Client: How does an antibody grip exposed methionines and tryptophans on helices that also carry aspartates and histidines? My target is an AhpD family alkylhydroperoxidase from Micrococcales.

Target: MGADLLAIVDIRASQINRCAWCLDMHTADARKAGVEQRKIDLIAAWHEAPALFTEREPAALALTEQVTLLHHEGVTDDVWARVSAVYDEKETVHLLMAIAVINVWNRMNVTARTDLPPEPATAG

Starting Fv: VH: QVQLVESGGGSVQPGRSLRLSCEASGFTFSENAMHWVRQPPGKGLEWVSSISPLGLETAYADSVKGRFTISRDNARNSLYLQMNSLRLEDTAFYYCAKMDLIPFPFVPAEDYWGQGTLVTVSS VL: QSVLTQPPSASGTPGQRVTISCSGSSSNIIYFGVYWYQQLPGTAPKLLIYRNDKRPSGVPDRFSGSRSGTSASLAISGLRSEDEADYYCAAGEDPHTFAAVFGTGTKVTVL

A model of the two together, with the target as the first chain:
């Protein structure tokens, strides 16, 4: 899984779970992976901005939302079909694990009320 | 008592292969990420590879990508490093380690290190 | 790939305070913190400091750490002859793969 796709998944889960520490980190990761700032800003509204995303990213984002909000409808057949159309079985397992991992981090940091770090000394 | 015991080191010519093993005991192996770290004689530590607790995710130092493969068998509490296309610069002590460098809140770090196994690559 | 740079050596006399710097391009120092390892001759590394400034059980309080931005420091107060060793900083890089990096290492000599 590429660093850009992983950062997008991490950001979306972290938006849904309202984890500030995770968002601070993963928006920085997305910039480091070369994701355009406008794309980062619009991840929460990806449904409304399809031209900003690659062919595979909407499937990953849809899965991220449903796995994160699992108690709503679970993962629906149409989202699973969408994922299966653009990811093979190995890629799908890696994607599911990535979503589970960021949800673990979201839960740990929100529960612990982890403070944002100070801005980097070399920022400038 | 925690133990990490490396084996499989030895002397080989460039271009050949070796497989390192590490047997773990005294902690819940399957809950922990594992690492290989190497140290050329008289030189500094170099992180080589890591593997996630369930074995689904791996990473490699740039110097070994495409040549080395990390794997684990959680049923046997074993960590492996398959080293192909060995080069002179791969000569080092290779350590098996559990390093808690990616911390969760509330969890103190506990590191476990083996004693290392020597790999010598020479003509 | 991230790089953590340390001075190659540091020295002091018994009882002095020695500091070792660690700096680099690893942005994850900010989020996961800096770790410090001591390596006595002929032995495996031993964790001295985790998450910038925390000591594992059994590590004397004369070892202390700090971080400012992407730079970190290990201090050894009350330097003793048994502190003569190599010291490495380290950082985690990726919470999904557990990728990591070690610093270049500092040899501490007790004069």
């Amino acid at each position: 899984m590429g660093a850009d796709l992983l950062a997008i998944v991490d950001i979306r889960a972290s938006q849904i779970n309202r984890c500030a520490w995770c968002l601070d980190m993963h928006t920085a990761d997305a910039r480091k992976a070369g994701v355009e700032q406008r794309k980062i800003d619009l991840i929460a509204a990806w449904h409304e901005a399809p031209a900003l995303f690659t062919e595979r990213e909407p499937a990953a984002l849809a899965l991220t939302e449903q796995v994160t909000l699992l108690h709503h409808e679970g993962v629906t057949d149409d989202v699973w079909a969408r994922v299966s159309a653009v990811y093979d079985e190995k890629e799908t397992v890696h994607l599911l694990m990535a979503i589970a991992v960021i949800n673990v981090w979201n839960r740990m940091n929100v529960t612990a009320r982890t403070d944002l770090p100070p801005e980097p000394a070399t920022a400038g | 008592q925690v133990q990490l015991v490396e084996s499989g080191g030895g002397s080989v010519q460039p271009g050949r292969s070796l497989r390192l093993s590490c047997e773990a005991s005294g902690f819940t192996f399957s809950e922990n990420a594992m690492h290989w770290v190497r140290q050329p004689p008289g030189k500094g530590l170099e992180w080589v590879s890591s593997i996630s607790p369930l074995g689904l995710e791996t990473a490699y130092a740039d110097s070994v990508k495409g040549r080395f493969t990390i794997s684990r068998d959680n049923a046997r509490n074993s960590l492996y490093l398959q080293m192909n296309s060995l080069r002179l610069e791969d000569t080092a002590f290779y350590y098996c380690a559990k390093m808690d460098l990616i911390p969760f809140p509330f969890v103190p770090a506990e590191d476990y290190w083996g004693q290392g196994t020597l790999v010598t690559v020479s003509s | 790939q991230s790089v953590l740079t340390q001075p190659p050596s540091a020295s002091g006399t018994p009882g002095q305070r020695v500091t070792i710097s660690c700096s680099g391009s690893s942005s994850n120092i900010i989020y996961f913190g800096v770790y410090w390892y001591q390596q006595l001759p002929g032995t495996a590394p031993k964790l001295l400091i985790y998450r910038n400034d925390k000591r594992p059980s059994g590590v004397p309080d004369r070892f202390s750490g700090s971080r400012s931005g992407t730079s970190a420091s290990l201090a050894i107060s009350g330097l003793r002859s048994e502190d003569e060793a190599d010291y490495y900083c380290a950082a985690g890089e990726d919470p999904h793969t557990f990728a990591a990096v070690f610093g270049t290492g500092t040899k501490v000599t007790v004069l």

Consultant: It must cover greasy surface while accommodating polar groups. All structures and binding effects here are computed, with no experimental test. H: and L: mark the antibody's heavy and light chains, target residues have no prefix, and numbering is sequential along each chain.

Client: L:Y31 lies against W21, D24, M25 and P117, and hydrogen-bonds to D24's side chain and backbone. Does L:Y31I favour binding or disfavour it?

Consultant: It is predicted to disfavour it strongly, and no reliable pose emerges. Losing both ring and hydroxyl probably removes an anchor.

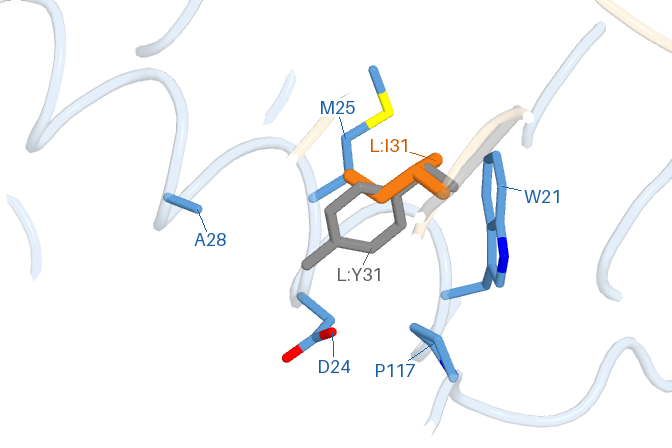
L:Y31I overlaid on the earlier pose, with the old side chain gray, the new orange, and target residues including W21 and D24 blue. In every panel, a dashed line is a polar contact in that particular model; only those that persist from model to model count as bonds in the text.

Client: H:F104 covers V104, W105 and M108. Does H:F104S outperform the starting design?

Consultant: No, it underperforms in the predictions. Serine only grazes M108, and although H:F106 gains contact there, that apparently cannot replace the ring.

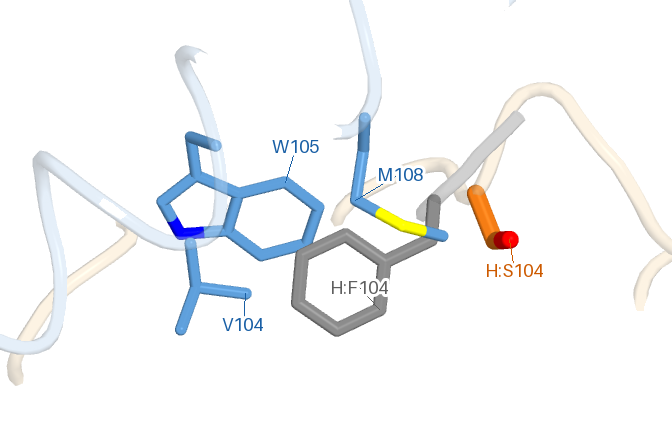
H:F104S beside V104, W105 and M108.

Client: L:P95 touches M25 and W105. If I order L:P95I, should it bind better or worse?

Consultant: Better, as modelled, so it becomes the working design. Isoleucine meets H26 and W105, though L:F32 loses W21. The branched chain may fill this space more fully.

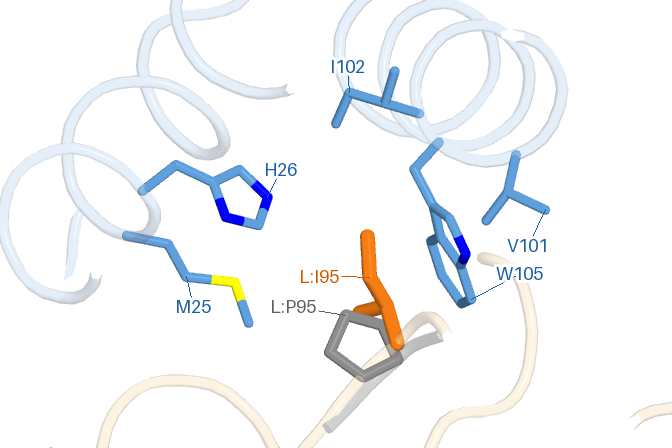
L:P95I with M25, H26 and W105.

Client: H:P103 only brushes W105. Might H:P103T bind more poorly?

Consultant: No, better binding is expected, and it is kept. Threonine also just brushes W105, but L:F32 gains contact with W21 and W105, and L:I95 with I102. Removing proline may let neighbouring loops settle.

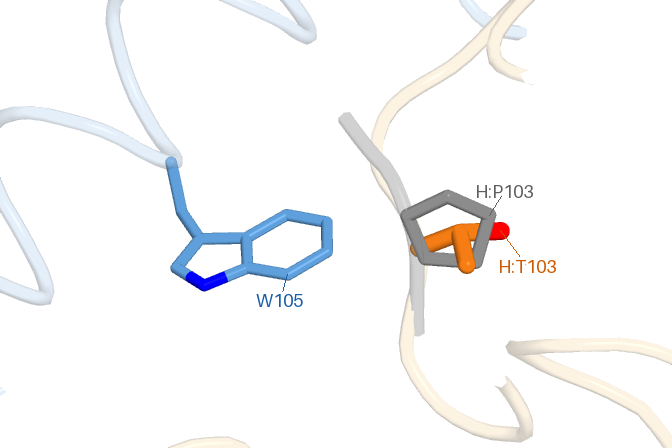
H:P103T near W105.

Client: Take L:S27R/L:Y31K/L:I95R/L:H96Y. The serine touches K32, the tyrosine bonds to D24, the isoleucine meets H26, V101, I102 and W105, and the histidine bonds to D10. Does affinity go up or down?

Consultant: Far down, by prediction, with no dependable pose. Arginine in largely nonpolar surroundings is one suspect among several.

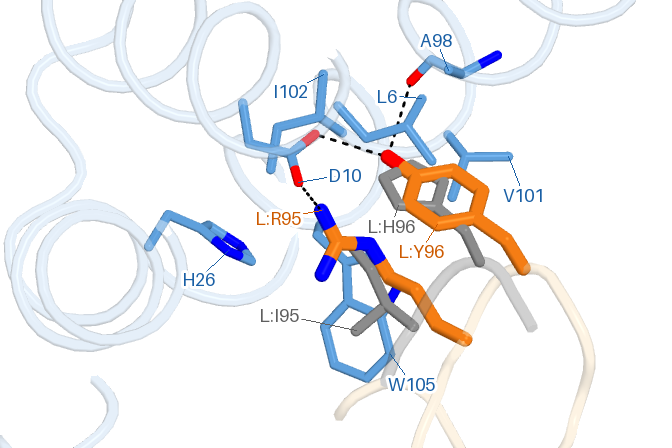
L:H96Y and L:I95R with D10, H26, V101 and W105.

Client: What does L:Y31L do to affinity, given the tyrosine's bonds to D24?

Consultant: It sharply lowers predicted affinity. Leucine retains M25 and P117 but loses W21 and D24, suggesting that hydrophobicity alone is insufficient here.

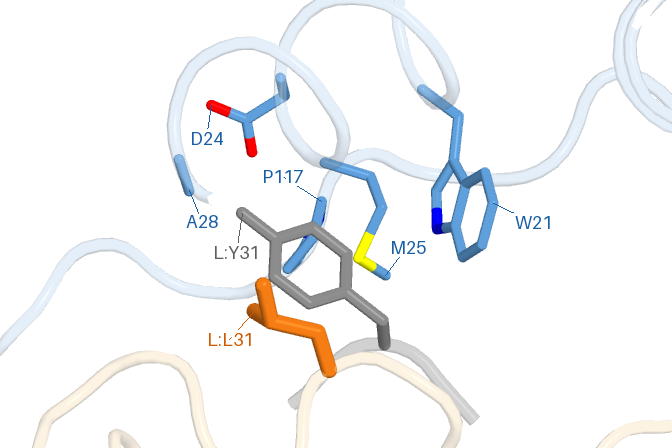
L:Y31L among W21, D24, M25 and P117.

Client: H:E57 now scarcely reaches M1 and H94. Does H:E57D favour binding or disfavour it?

Consultant: Neither, the predictions suggest, so the working design stands. Aspartate rests against H94 and hydrogen-bonds to it, without evident benefit.

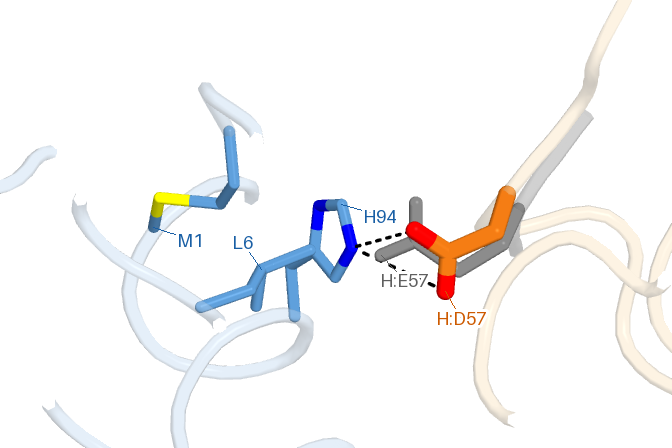
H:E57D near M1, L6 and H94.

Client: Consider H:I102T/L:Y31S/L:F32Y/L:H96Q. The isoleucine touches W105, the phenylalanine meets W21, M25 and W105, and the tyrosine and histidine bond to D24 and D10. Does this variant outperform the working design?

Consultant: No, it is predicted to fall far short and has no trustworthy pose. Disturbing both aspartate contacts could be responsible, but no replacement is isolated.

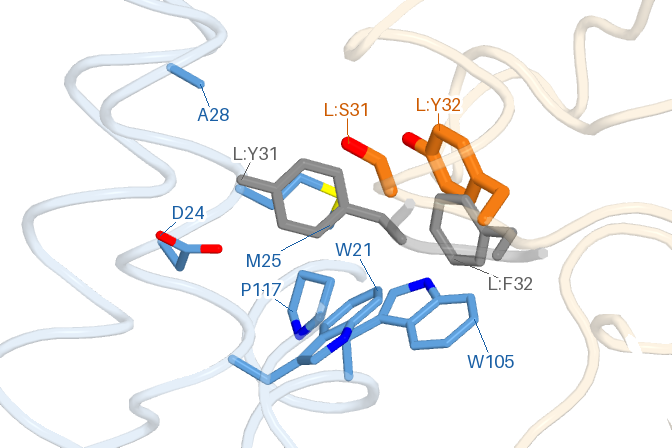
L:Y31S and L:F32Y with W21, D24, M25 and W105.

Client: H:T103 skims W105 and L:E93 skims M25, while H:F104 and L:I95 both press against W105 and its neighbours. Would H:T103S/H:F104V/L:E93Y/L:I95L bind better or worse?

Consultant: Much worse, as computed. Serine still skims W105, tyrosine finds no steady partner, valine loses V104, and leucine trades V101 and I102 for M25. H:F106 gains T111, but poorer coverage of the hydrophobic patch plausibly outweighs that.

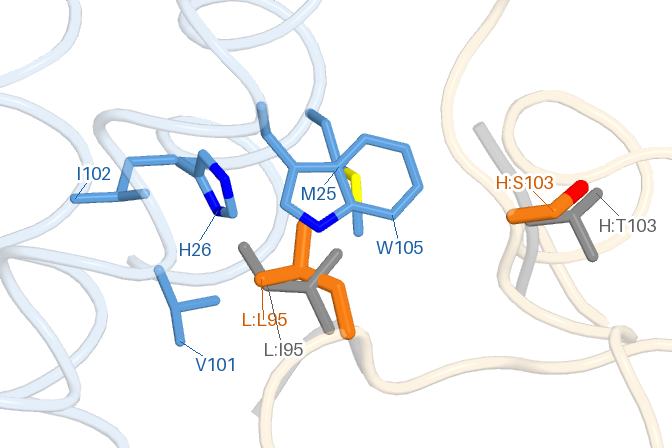
L:I95L and H:T103S with M25, V101, I102 and W105.

Client: H:I102 leans on W105. Might H:I102Q bind more poorly?

Consultant: No, similar binding is expected, and the working design stays. Glutamine also leans on W105, so this contact seems to tolerate a polar tip.

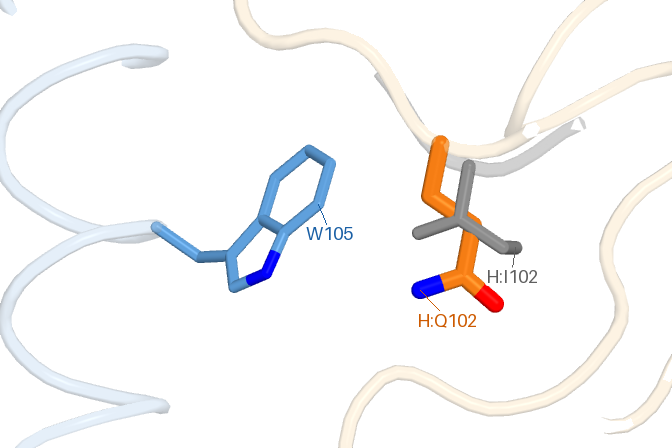
H:I102Q beside W105.

Client: H:T103A/H:P105R/L:Y31L/L:I95L alters residues at W105, A112, D24 and the V101 patch, respectively. Does it push affinity up or down?

Consultant: Steeply down in the predictions, leaving the pose uncertain. L:Y31L was damaging alone and probably contributes.

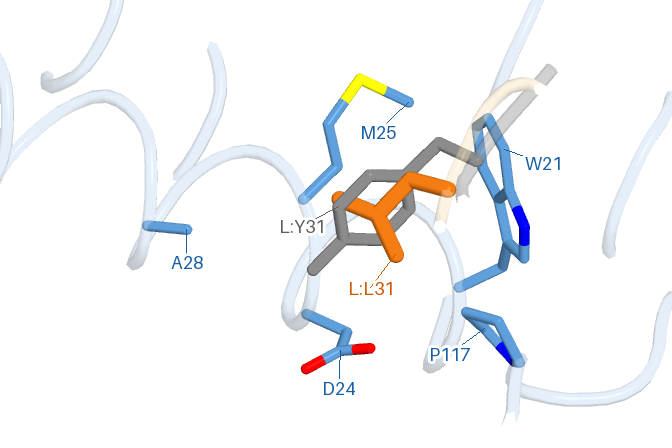
This variant's L:Y31L with W21, D24 and M25.

Client: What does L:Y31K alone do, replacing the ring that meets W21, D24, M25 and P117?

Consultant: It lowers predicted affinity. Lysine keeps only M25 but adds a salt bridge to D29, which may explain why it costs less than leucine or isoleucine.

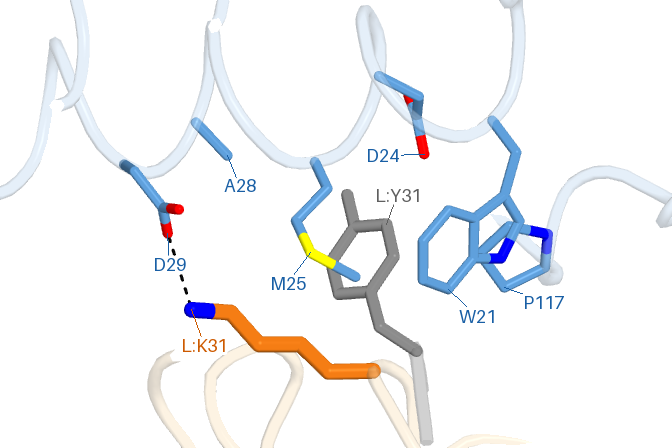
L:Y31K with D24, M25 and D29.

Client: H:F104 covers V104, W105 and M108, H:P105 and H:F106 touch A112, and L:I95 reaches I102. Does H:F104Y/H:P105E/H:F106H/L:I95V favour binding?

Consultant: It heavily disfavours modelled binding, and no convincing pose appears. Added polarity over greasy surface is a possible cause, though the effects cannot be separated.

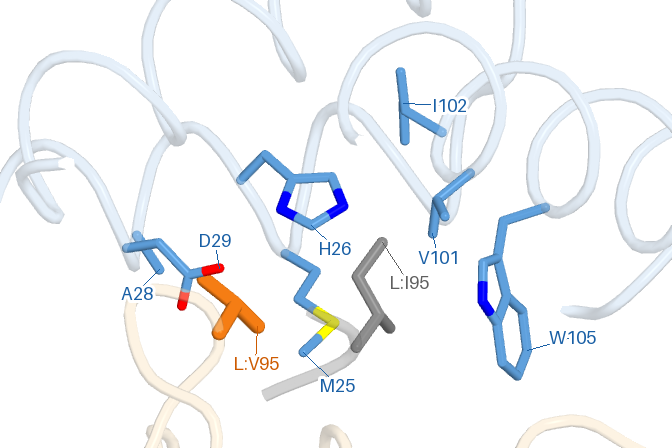
L:I95V overlaid on the earlier pose near H26, V101, I102 and W105.

Client: In H:F104I/H:F106Y/L:I30L/L:H96F, the outgoing phenylalanines cover the W105 patch and A112, the isoleucine touches P117, and the histidine meets L6, D10, A98 and V101. Does it outperform the working design?

Consultant: No, predicted binding is far poorer, with no reliable placement. Phenylalanine cannot reproduce histidine's hydrogen bond to D10, which may be part of the cost.

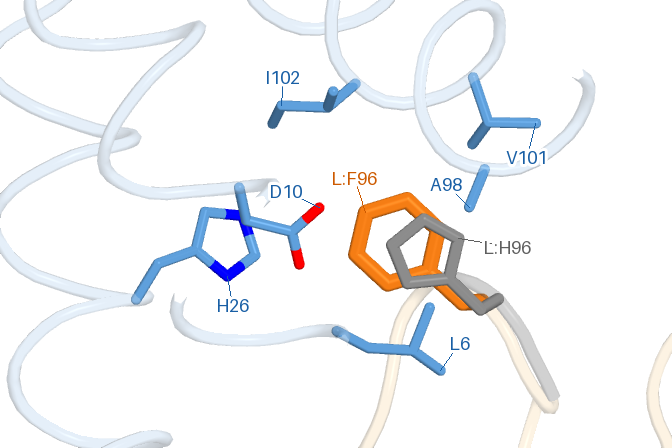
L:H96F overlaid on the earlier pose near L6, D10, A98 and V101.

Client: H:E57 grazes M1 and H94, H:I102 touches W105, L:Y31 bonds to D24, and L:F98 has no steady contact. Would H:E57D/H:I102Q/L:Y31K/L:F98Y bind better or worse?

Consultant: Better, by prediction, making it the working design. Aspartate bonds to H94, glutamine keeps W105, and lysine touches M25 and pairs with D29. L:Y98 has no steady partner, while H:L54 gains M97 and H:F106 gains T111. Separately, the first three replacements were neutral or harmful, and L:F98Y is untested alone, so the contacts do not fully explain the gain.

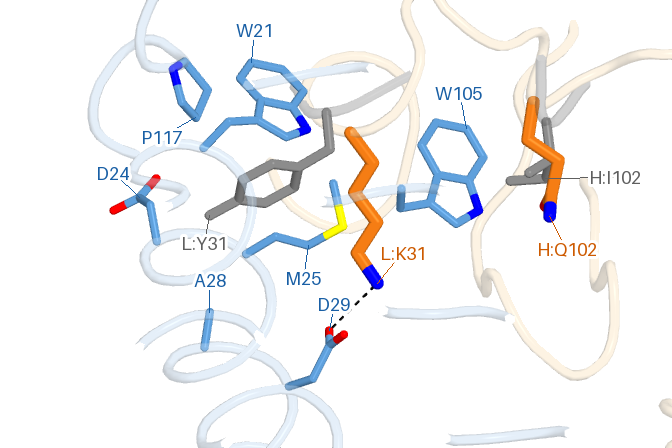
L:Y31K and H:I102Q with M25, D29 and W105.

Client: L:F32 now rests on M25 and W105. Does L:F32S push affinity up or down?

Consultant: Far down, as modelled. Serine holds no steady contact, and L:I95 loses I102. The ring probably both covers the target and supports nearby packing.

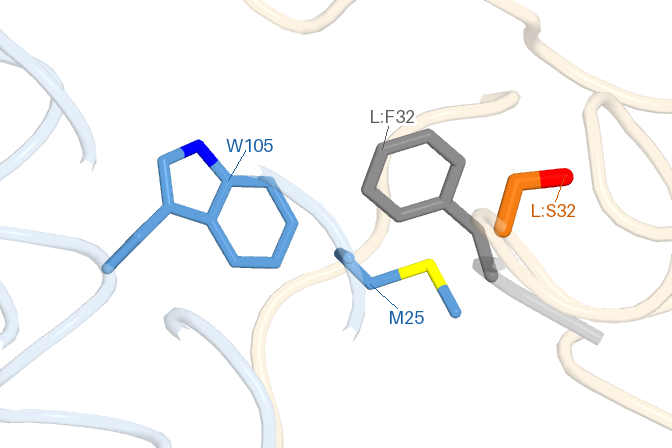
L:F32S beside M25 and W105.

Client: L:I95 contacts H26, V101, I102 and W105. What does reverting it with L:I95P do?

Consultant: It greatly lowers predicted affinity. Proline merely grazes H26, and L:H96 loses packing against D10 and V101. Isoleucine seems to fill this space and help position its neighbour.

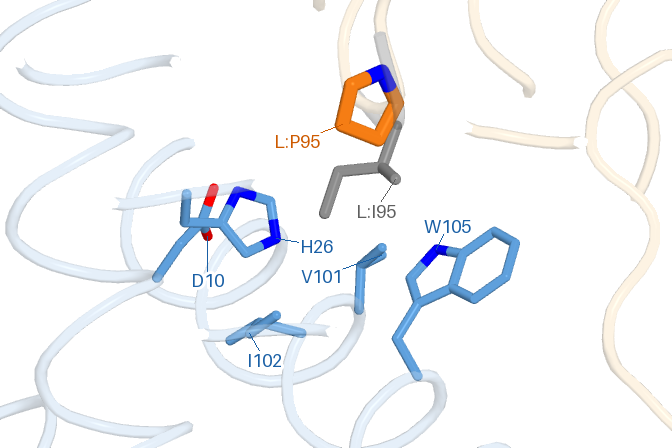
L:I95P with D10, H26, V101 and W105.

Client: Which design comes out best overall?

Consultant: The one carrying H:E57D/H:I102Q/H:P103T/L:Y31K/L:P95I/L:F98Y. It is predicted to bind far better than the start, with a confidently modelled interface.

Final Fv: VH: QVQLVESGGGSVQPGRSLRLSCEASGFTFSENAMHWVRQPPGKGLEWVSSISPLGLDTAYADSVKGRFTISRDNARNSLYLQMNSLRLEDTAFYYCAKMDLQTFPFVPAEDYWGQGTLVTVSS VL: QSVLTQPPSASGTPGQRVTISCSGSSSNIIKFGVYWYQQLPGTAPKLLIYRNDKRPSGVPDRFSGSRSGTSASLAISGLRSEDEADYYCAAGEDIHTYAAVFGTGTKVTVL

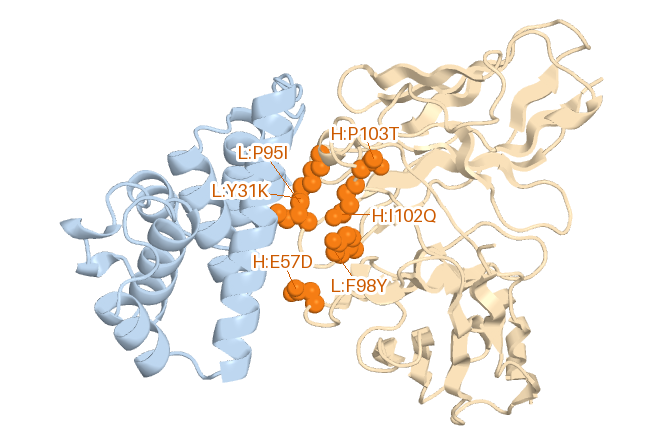
The final complex, with target pale blue, binder pale orange and changed side chains as orange spheres.

Client: So what does this target want from a binder?

Consultant: The predictions favour hydrophobic cover around W105: aromatic rings at H:F104 and L:F32, and isoleucine at L:95 reaching V101 and I102. Threonine is preferred to proline at H:103. H:P105 and H:F106 cover A112, and L:H96 hydrogen-bonds to D10, though these three were only replaced in groups.

L:31 does best with a partner for an aspartate: tyrosine for D24, or lysine for D29 when accompanied by the other replacements in its successful variant. H:57 accepts either acid near H94, and H:102 accepts isoleucine or glutamine.

The predictions argue against purely aliphatic residues at L:31, serine in place of the rings on W105, proline at L:95 and, less certainly, new charges over the hydrophobic patch.